The site on RNA 2',3'-cyclic phosphodiesterase from Virgibacillus poses a problem of mixed chemistry. Its strands expose aromatic rings and a histidine, while arginines, lysines and a glutamate lie around them. A binder has to cover the nonpolar surface and also offer partners to the polar groups it takes away from water. The binder here is a nanobody (VHH) of 116 residues.

Target sequence: MNSVPHYFVAIPLPDERKNYFKEIQKVWKKRLPYKQWPHREDLHITLKFLGAVTDSRRKQLEEELSMLENQRAFNISTGGLGYFGKPDRPRVLWGGVEKTDQLQHVYDAVEACAEKVGFQREKRPYKPHITIAKNWIGGADTSVLKEAMESDHRQEEFTVDEVVLFRIHPGHSPKYEVAARYQLKGKGI

Starting nanobody sequence: EVQLQASGGGLVQAGGSLRLSCAASRSLLSFLEMGWYRQAPGKQRELVASISRGGITEYPDSVKGRFAISRDNAENTVYLQMNSLKPEDTAVYYCNTYIGPDDEFWGQGTQVTVSS

Modelled complex:
Amino acid sequence: MNSVPHYFVAIPLPDERKNYFKEIQKVWKKRLPYKQWPHREDLHITLKFLGAVTDSRRKQLEEELSMLENQRAFNISTGGLGYFGKPDRPRVLWGGVEKTDQLQHVYDAVEACAEKVGFQREKRPYKPHITIAKNWIGGADTSVLKEAMESDHRQEEFTVDEVVLFRIHPGHSPKYEVAARYQLKGKGI
Amino acid sequence: EVQLQASGGGLVQAGGSLRLSCAASRSLLSFLEMGWYRQAPGKQRELVASISRGGITEYPDSVKGRFAISRDNAENTVYLQMNSLKPEDTAVYYCNTYIGPDDEFWGQGTQVTVSS
């Protein structure tokens, strides 16, 4: 064993949502001073960051995560822009994600699976989002960001029907590789 | 904003020891993971040690048993103790942190040179 890869658990986006946020990135990349704009294939909704994980622990985690296949698929809406960080230094620009009870249940299930393998539970409230830009390198004047957030952004539903374990390849673009997929049960009629 | 400053590098004879420090601009408790990486000329950056928020450490086989990562939450500092150094450990050493998969920060490097 010559390295210890990093992993996280996430909900992948469908092509239409990747395209939508890619077009938002194209419009605002010209005017917002963020150093990094994730590749469209790297857009996702994080459920849990795991960090460095040995191969043995990864296999145990994959076994536990298979229980996610007992969860039913559900719809969420995505869209709208917001930020994390200080008002004069908005570190992260994100696309909004509707926090439904079903999304919360999947998040809680992932936390429980990871805890069984020895990962620490997240103590902070879950704040689902889609990071579209990060690392603000502008000054304190954030008027263009306010303009972006006030723009008319289309909310759109999609079906969450899988959860993915991603491996991180630092320095690559795109940098996330699918290590495992967990297909949720189909919705009822 | 997270700023990380790595220090403590230098020239050392093979078999010797060095201790690197990585000072953070905010509480280490706000990070999900901190790590040490190294990069030799012409090679890719590689992880040499990590410590999770819960205190779990990981090392690649190339340094396991020789390197130890630790942290001091009161000083907002992460350390890398490097023992039994070999010429192949010669590299620029960097510390980093993760707040999430899209939210990582890197420090400036510190040079470690191990002479035979």
């Amino acid at each position: 064993m010559n390295s210890v890869p990093h992993y996280f658990v996430a909900i992948p986006l469908p092509d239409e949502r990747k395209n939508y946020f890619k077009e938002i990135q194209k419009v605002w990349k010209k005017r917002l001073p963020y150093k990094q704009w994730p590749h469209r294939e790297d857009l996702h909704i994080t459920l849990k960051f795991l960090g460095a994980v040995t191969d043995s622990r990864r296999k145990q985690l994959e076994e536990e995560l298979s229980m996610l296949e007992n969860q039913r698929a559900f719809n969420i809406s995505t869209g709208g822009l917001g930020y994390f960080g200080k008002p004069d230094r908005p570190r992260v620009l994100w696309g909004g994600v509707e926090k439904t009870d079903q999304l919360q249940h999947v998040y809680d299930a992932v936390e429980a699976c990871a805890e069984k393998v020895g990962f620490q539970r997240e103590k902070r409230p879950y704040k689902p989002h889609i990071t579209i830009a990060k690392n603000w390198i502008g000054g304190a004047d954030t008027s263009v960001l306010k303009e972006a957030m006030e723009s008319d952004h289309r909310q759109e539903e999609f079906t969450v029907d899988e959860v993915v374990l991603f491996r991180i390849h630092p320095g690559h673009s795109p940098k996330y590789e699918v290590a495992a997929r967990y297909q949720l049960k189909g919705k009822g009629i | 904003e997270v700023q990380l400053q790595a220090s403590g590098g230098g020239l050392v004879q093979a078999g010797g020891s060095l201790r690197l420090s990585c000072a953070a601009s905010r509480s280490l408790l706000s990070f999900l993971e901190m790590g040490w990486y190294r990069q030799a000329p012409g090679k890719q950056r590689e992880l040499v040690a990590s410590i999770s928020r819960g205190g779990i450490t990981e090392y690649p086989d190339s340094v396991k048993g020789r390197f130890a990562i630790s942290r001091d939450n009161a000083e907002n500092t992460v350390y890398l103790q490097m023992n039994s150094l070999k010429p192949e450990d010669t590299a620029v050493y960097y510390c980093n942190t993760y707040i999430g998969p899209d939210d990582e920060f890197w420090g400036q490097g510190t040079q470690v040179t191990v002479s035979s």

All structures are modeled, so every effect on binding should be read as a prediction and not a measurement. Residues are numbered sequentially along each chain, with no antibody scheme applied. Each design is built on the current lead, meaning the best design so far, which at first is the starting nanobody.

## Design 1: Ser50Asp + Asp103Phe

Note: Ser50Asp + Asp103Phe is expected to weaken the complex with the target greatly. In the current lead, Ser50 of CDR2 only grazes target Ala52, and Asp103 of CDR3 forms a salt bridge with target Arg91. The variant cannot be placed reliably on the target, so its new contacts are unknown. Phenylalanine cannot make the salt bridge, and aspartate brings a charge close to an alanine that cannot balance it. Either could be responsible, and neither change is kept.

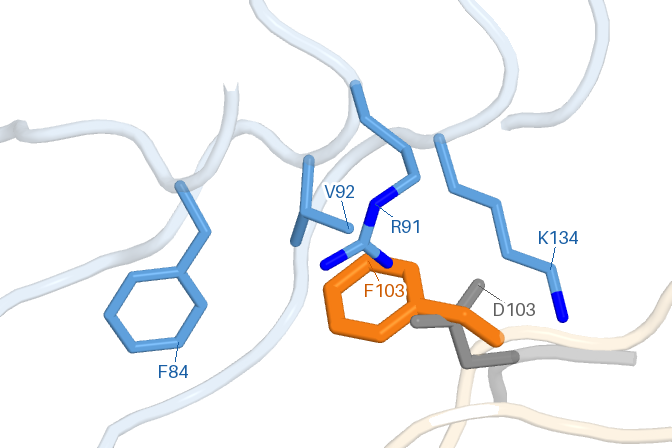
Asp103Phe, laid onto the earlier design's pose, with the old side chain in gray, the new one in orange and target Phe84, Arg91, Val92 and Lys134 in blue. In every panel, a dashed line is a polar contact in that particular model; the text goes by what most predictions agree on, which may be fewer bonds.

## Design 2: Ile56Leu

Here Ile56Leu is examined. Predicted binding to the target is essentially unaffected by it. Ile56 in CDR2 lies at the edge of contact with target Arg57 and Gly118, whereas leucine, which branches farther from the backbone, rests against Arg57 and Phe119. The closer fit brings no clear benefit by itself, and the current lead retains isoleucine.

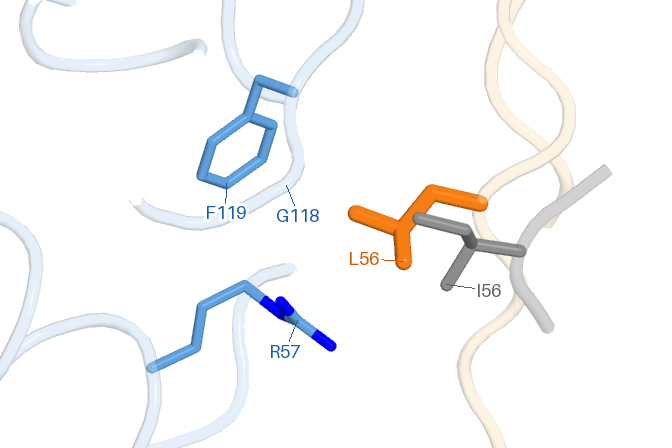
Ile56Leu beside target Arg57, Gly118 and Phe119.

## Design 3: Leu32Ala

Predicted affinity annotation (Leu32Ala): steep decline from the current lead. Leu32 in CDR1 lies against the ring of target Phe49, and with alanine there the model finds no dependable binding arrangement. A methyl group is probably too short to cover the ring, which would cost the interface some buried nonpolar surface. Leu32 stays.

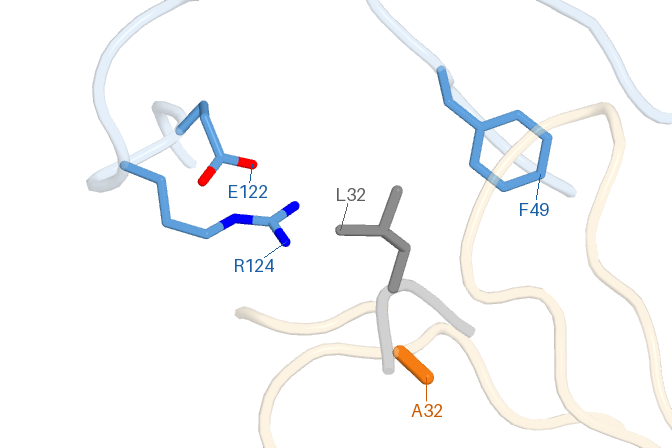
Leu32Ala with target Phe49, Glu122 and Arg124.

## Design 4: Gly54Leu

Engineered into the current lead, the Gly54Leu change loosens modeled binding to the target severely. Gly54 in CDR2 hydrogen-bonds through its backbone to target Gln120. The leucine variant gives no trustworthy complex to inspect, but a bulky side chain could plausibly obstruct this close approach or alter the shape of the loop. The change is dropped.

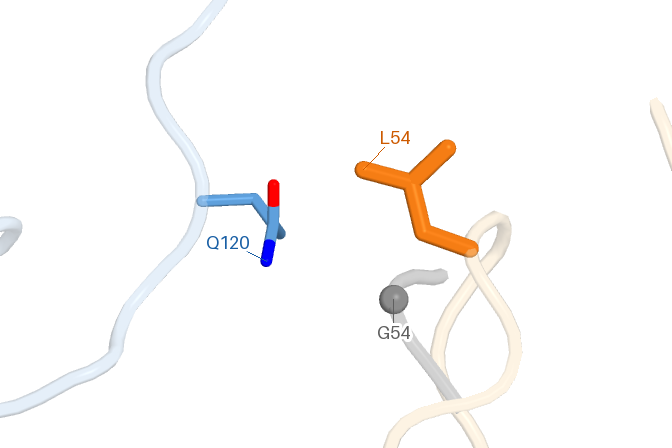
Gly54Leu next to target Gln120.

## Design 5: Gly54Ser

Gly54Ser on the target: probable impairment, according to the prediction, though milder than with leucine. Serine preserves the backbone hydrogen bond to target Gln120 and even adds packing against that residue, so the contacts do not explain the loss. One reading that fits both replacements is that the loop favors a backbone geometry most easily reached by glycine. Gly54 is retained.

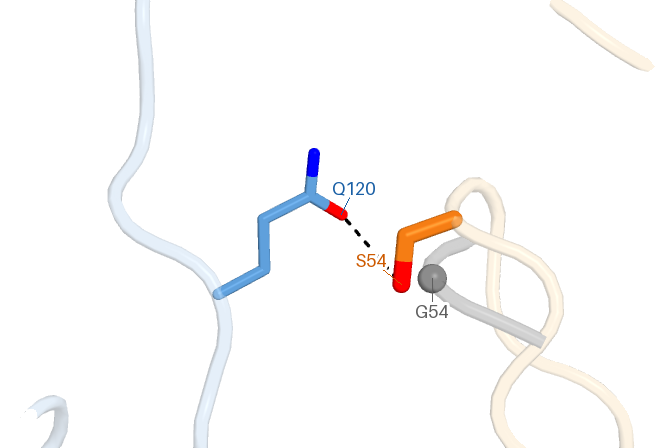
Gly54Ser next to target Gln120.

## Design 6: Leu29Asp + Glu33Asp

The Leu29Asp + Glu33Asp variant is predicted to bind the target far less tightly than the current lead. Both positions belong to CDR1. Leu29 has no persistent contact with the target, but Glu33 hydrogen-bonds to target His6 and the backbone of Ala52 while lying against His6 and Gly51. No convincing placement emerges for the variant. Aspartate, shorter by one methylene, may fail to reach those partners, although a charge at position 29 could also disturb the loop. Both changes are discarded.

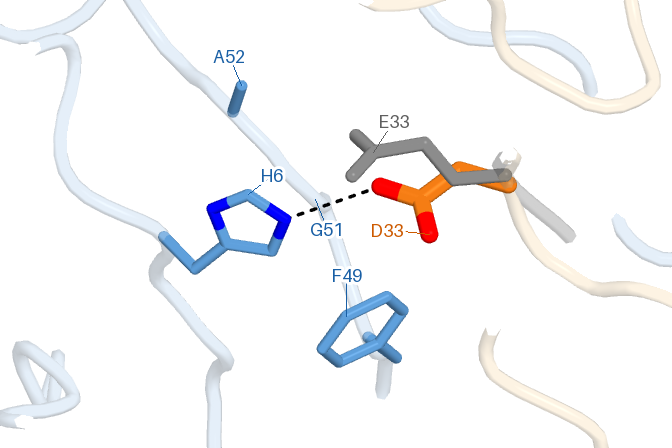
Glu33Asp with target His6, Phe49, Gly51 and Ala52.

## Design 7: Glu33Met

Note: Glu33Met is expected to weaken the complex with the target sharply. Methionine has roughly the reach of glutamate but lacks the oxygens that hydrogen-bond to target His6 and the Ala52 backbone. The variant's position on the target is uncertain, yet the result suggests that filling this space is not enough without the polar end group. The current lead is unchanged.

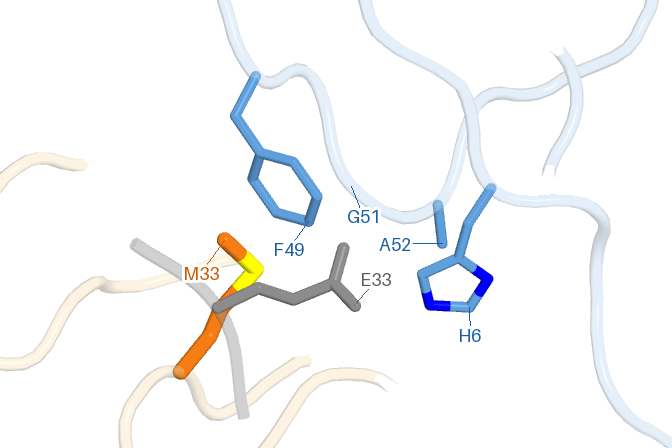
Glu33Met with target His6, Phe49, Gly51 and Ala52.

## Design 8: Arg53Ser + Asp102Leu

Here Arg53Ser + Asp102Leu is examined. Computed binding to the target is greatly diminished by the pair. Arg53 in CDR2 forms a salt bridge with target Glu122, though it also sits near the positive charge of target Arg124. Asp102 in CDR3 leans on target Thr131 and has a backbone hydrogen bond with Lys134.

The variant has no reliable bound structure. Serine would relieve the repulsion but give up the salt bridge, and leucine would remove an acid from the neighborhood of a lysine. Their effects cannot be separated, and neither is carried forward.

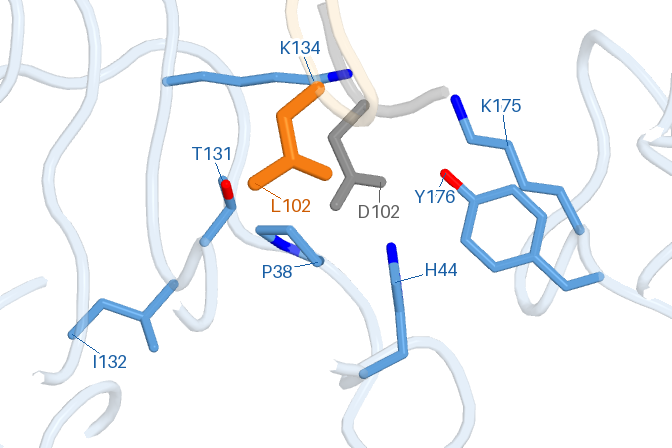
Asp102Leu, laid onto the earlier design's pose, among target residues including His44, Thr131, Lys134 and Tyr176.

## Design 9: Glu33Ser

Predicted affinity annotation (Glu33Ser): large decline from the current lead. Serine can form hydrogen bonds, but it is probably too short to span target His6 and the Ala52 backbone as Glu33 does, and the modeled complex is no longer well defined. Taken with the methionine result, this suggests that the position needs both length and polarity. Glutamate remains.

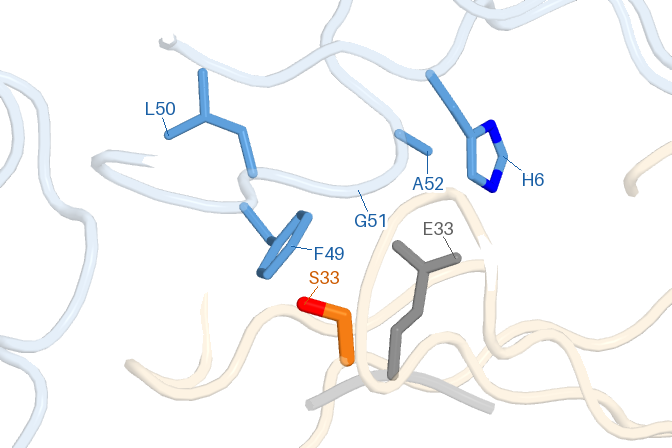
Glu33Ser with target His6 and the stretch from Phe49 to Ala52.

## Design 10: Ile56Leu + Asp103Glu

Engineered into the current lead, Ile56Leu + Asp103Glu tightens predicted binding to the target. Leu56 again settles against target Arg57 and Phe119. Glu103 keeps the salt bridge that aspartate makes with target Arg91 and now also packs against that arginine.

Because Ile56Leu alone is neutral, the gain probably depends on Asp103Glu, by itself or in concert with the leucine. The extra methylene may let the acid lie along the arginine while still pairing with its charge. This design becomes the current lead, with both changes carried forward.

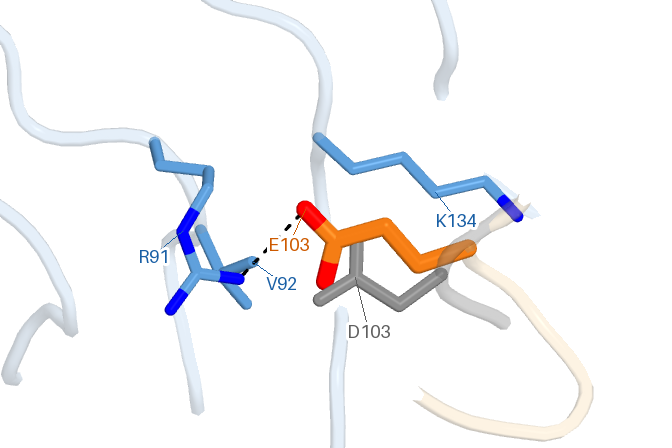
Asp103Glu with target Arg91, Val92 and Lys134.

## Design 11: Glu33Leu + Glu58Ser

Glu33Leu + Glu58Ser on the target: severe impairment is predicted. Leucine cannot supply the hydrogen bonds from Glu33 to target His6 and Ala52. In CDR2, serine cannot replace the salt bridge between Glu58 and target Arg57. The model leaves the variant's contacts unresolved, and since losing Glu33 alone is costly in other designs, this result says little about position 58. Both glutamates stay.

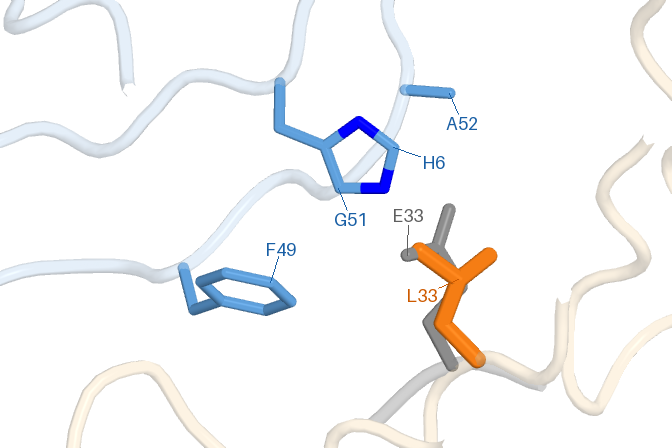
Glu33Leu with target His6, Phe49, Gly51 and Ala52.

## Design 12: Leu56Arg + Tyr98Asp

The Leu56Arg + Tyr98Asp variant is expected to bind the target much less tightly than the current lead. Before the changes, Leu56 contacts target Arg57 and Phe119, and Tyr98 in CDR3 covers target His6 and Phe49. Afterward, no credible arrangement is found. Arginine at position 56 could be repelled by target Arg57, while aspartate at position 98 trades a broad ring for a small charged group beside a phenylalanine. Either may contribute, and the pair is set aside.

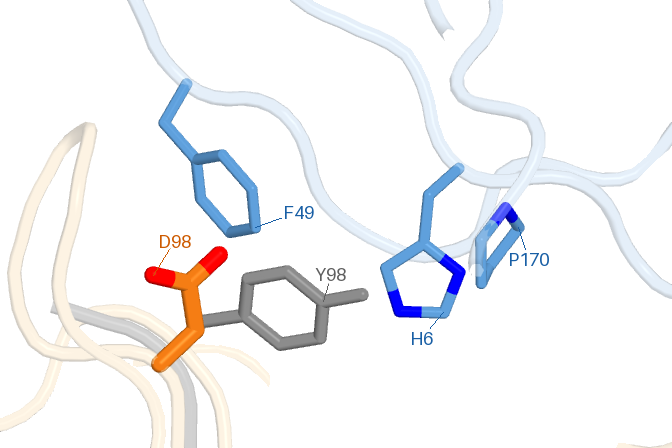
Tyr98Asp, laid onto the earlier design's pose, with target His6, Phe49 and Pro170.

## Design 13: Ser50Leu

Note: Ser50Leu is expected to weaken the complex with the target drastically. Ser50 makes only glancing contact with target Ala52, and the leucine variant cannot be positioned with confidence, so contacts alone do not account for the effect. There may be little room here for a larger side chain, which would also fit the design containing Ser50Asp. Serine is kept.

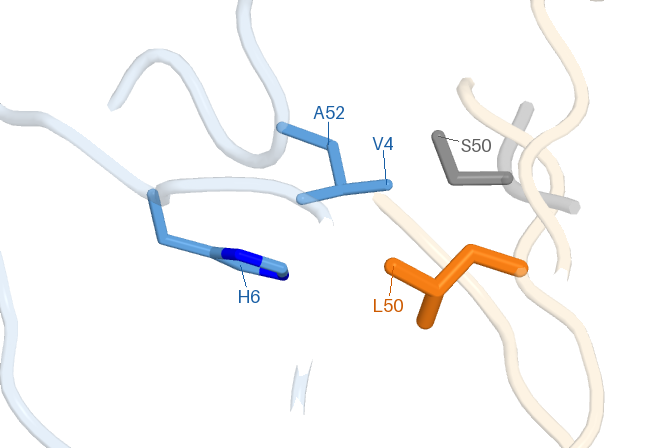
Ser50Leu with target Val4, His6 and Ala52.

## Design 14: Ser30Ala + Glu103Arg

Here Ser30Ala + Glu103Arg is examined. Modeled binding to the target is heavily diminished by these changes. Ser30 in CDR1 has no lasting target contact, whereas Glu103 pairs with and lies against target Arg91. The variant's binding geometry is undetermined. Placing arginine opposite arginine is the likelier cause, although the charge reversal is not tested alone. Neither change is adopted.

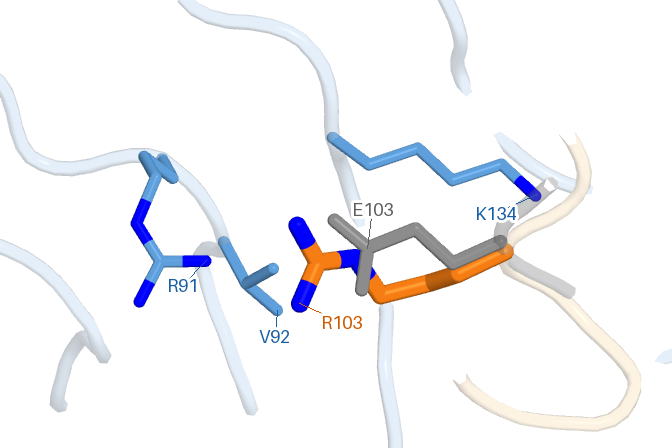
Glu103Arg with target Arg91, Val92 and Lys134.

## Design 15: Tyr59Asn

Predicted affinity annotation (Tyr59Asn): no appreciable departure from the current lead. At this CDR2 position, tyrosine and asparagine both merely brush target Val4. Elsewhere, binder Glu58 gains contact with Val4 and binder Glu103 with target Val92, while Leu56 loses its contact with target Phe119. These shifts may offset one another, and position 59 appears peripheral. The current lead keeps tyrosine.

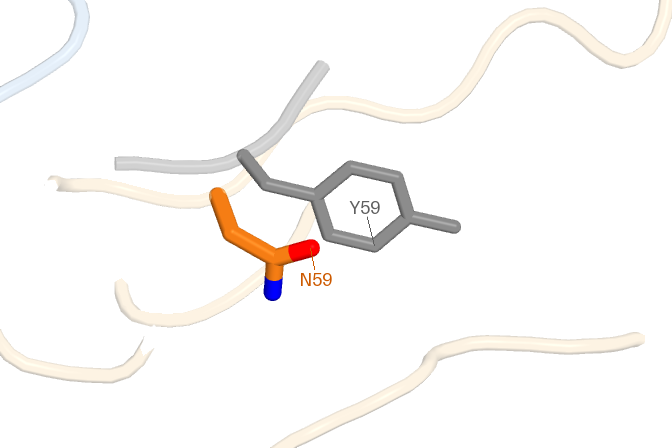
Tyr59Asn, with no target residue close enough to be drawn.

## Design 16: Tyr98Trp

Engineered into the current lead, the Tyr98Trp change tightens computed binding to the target. Like tyrosine, tryptophan covers target His6 and Phe49, but it also reaches Ile168 and hydrogen-bonds to His6. Binder Glu58 additionally comes to rest against target Thr54. The indole probably suits this patch because it combines a wider nonpolar face with an NH donor. This design becomes the current lead.

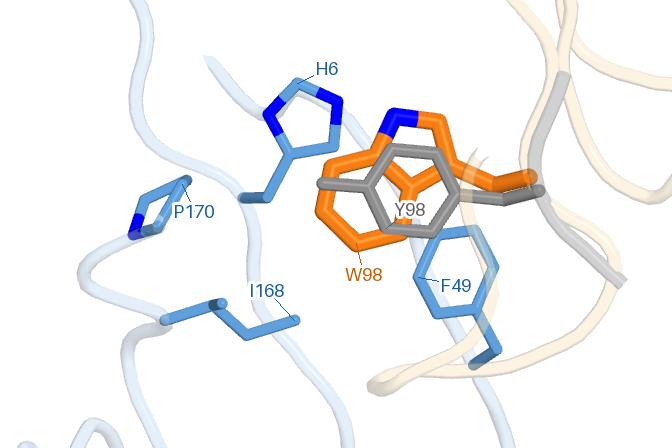
Tyr98Trp with target His6, Phe49, Ile168 and Pro170.

## The resulting nanobody

The best design overall carries Ile56Leu + Tyr98Trp + Asp103Glu. It is predicted to bind far better than the starting nanobody, and its interface is modeled with moderate confidence.

Final nanobody sequence: EVQLQASGGGLVQAGGSLRLSCAASRSLLSFLEMGWYRQAPGKQRELVASISRGGLTEYPDSVKGRFAISRDNAENTVYLQMNSLKPEDTAVYYCNTWIGPDEEFWGQGTQVTVSS

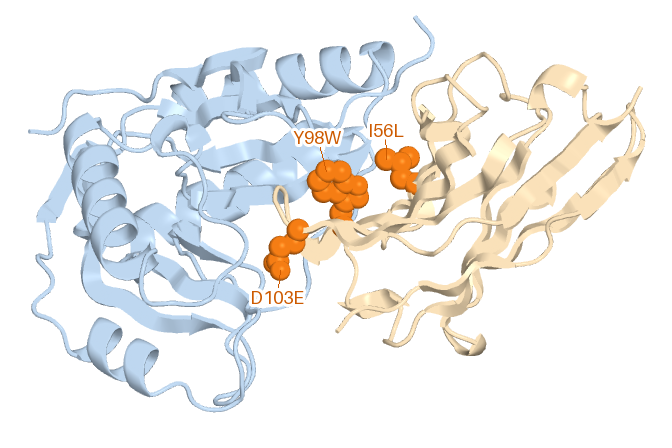
The whole final complex, with the target in pale blue, the binder in pale orange and the side chains that differ from the start as orange spheres.

## What this target wants from a binder

The predictions favor generous nonpolar cover over the target's exposed rings. Binder Leu32 and Trp98 both meet target Phe49, with the tryptophan extending across His6 and Ile168. Binder Pro101 lies on target Phe8 and Phe49, although it is never varied. Beside this patch, position 33 favors glutamate, whose length and carboxylate suit target His6 and the Ala52 backbone.

Around that center, the models favor complementary charges. At binder position 103, glutamate appears preferable to aspartate opposite target Arg91, at least alongside Leu56. In the final model, binder Glu58, Asp102 and Arg53 pair with target Arg57, Lys134 and Glu122 respectively, but no design isolates their contributions.

In CDR2, the predictions favor keeping glycine at position 54 and a small residue such as serine at position 50. Position 56 accepts isoleucine or leucine, and position 59 tyrosine or asparagine. The changes to avoid are shrinking Leu32, replacing Glu33 and adding bulk at positions 50 or 54. On the weaker evidence of paired changes, the predictions also argue against a small acid at position 98 and against positive side chains facing target Arg57 or Arg91.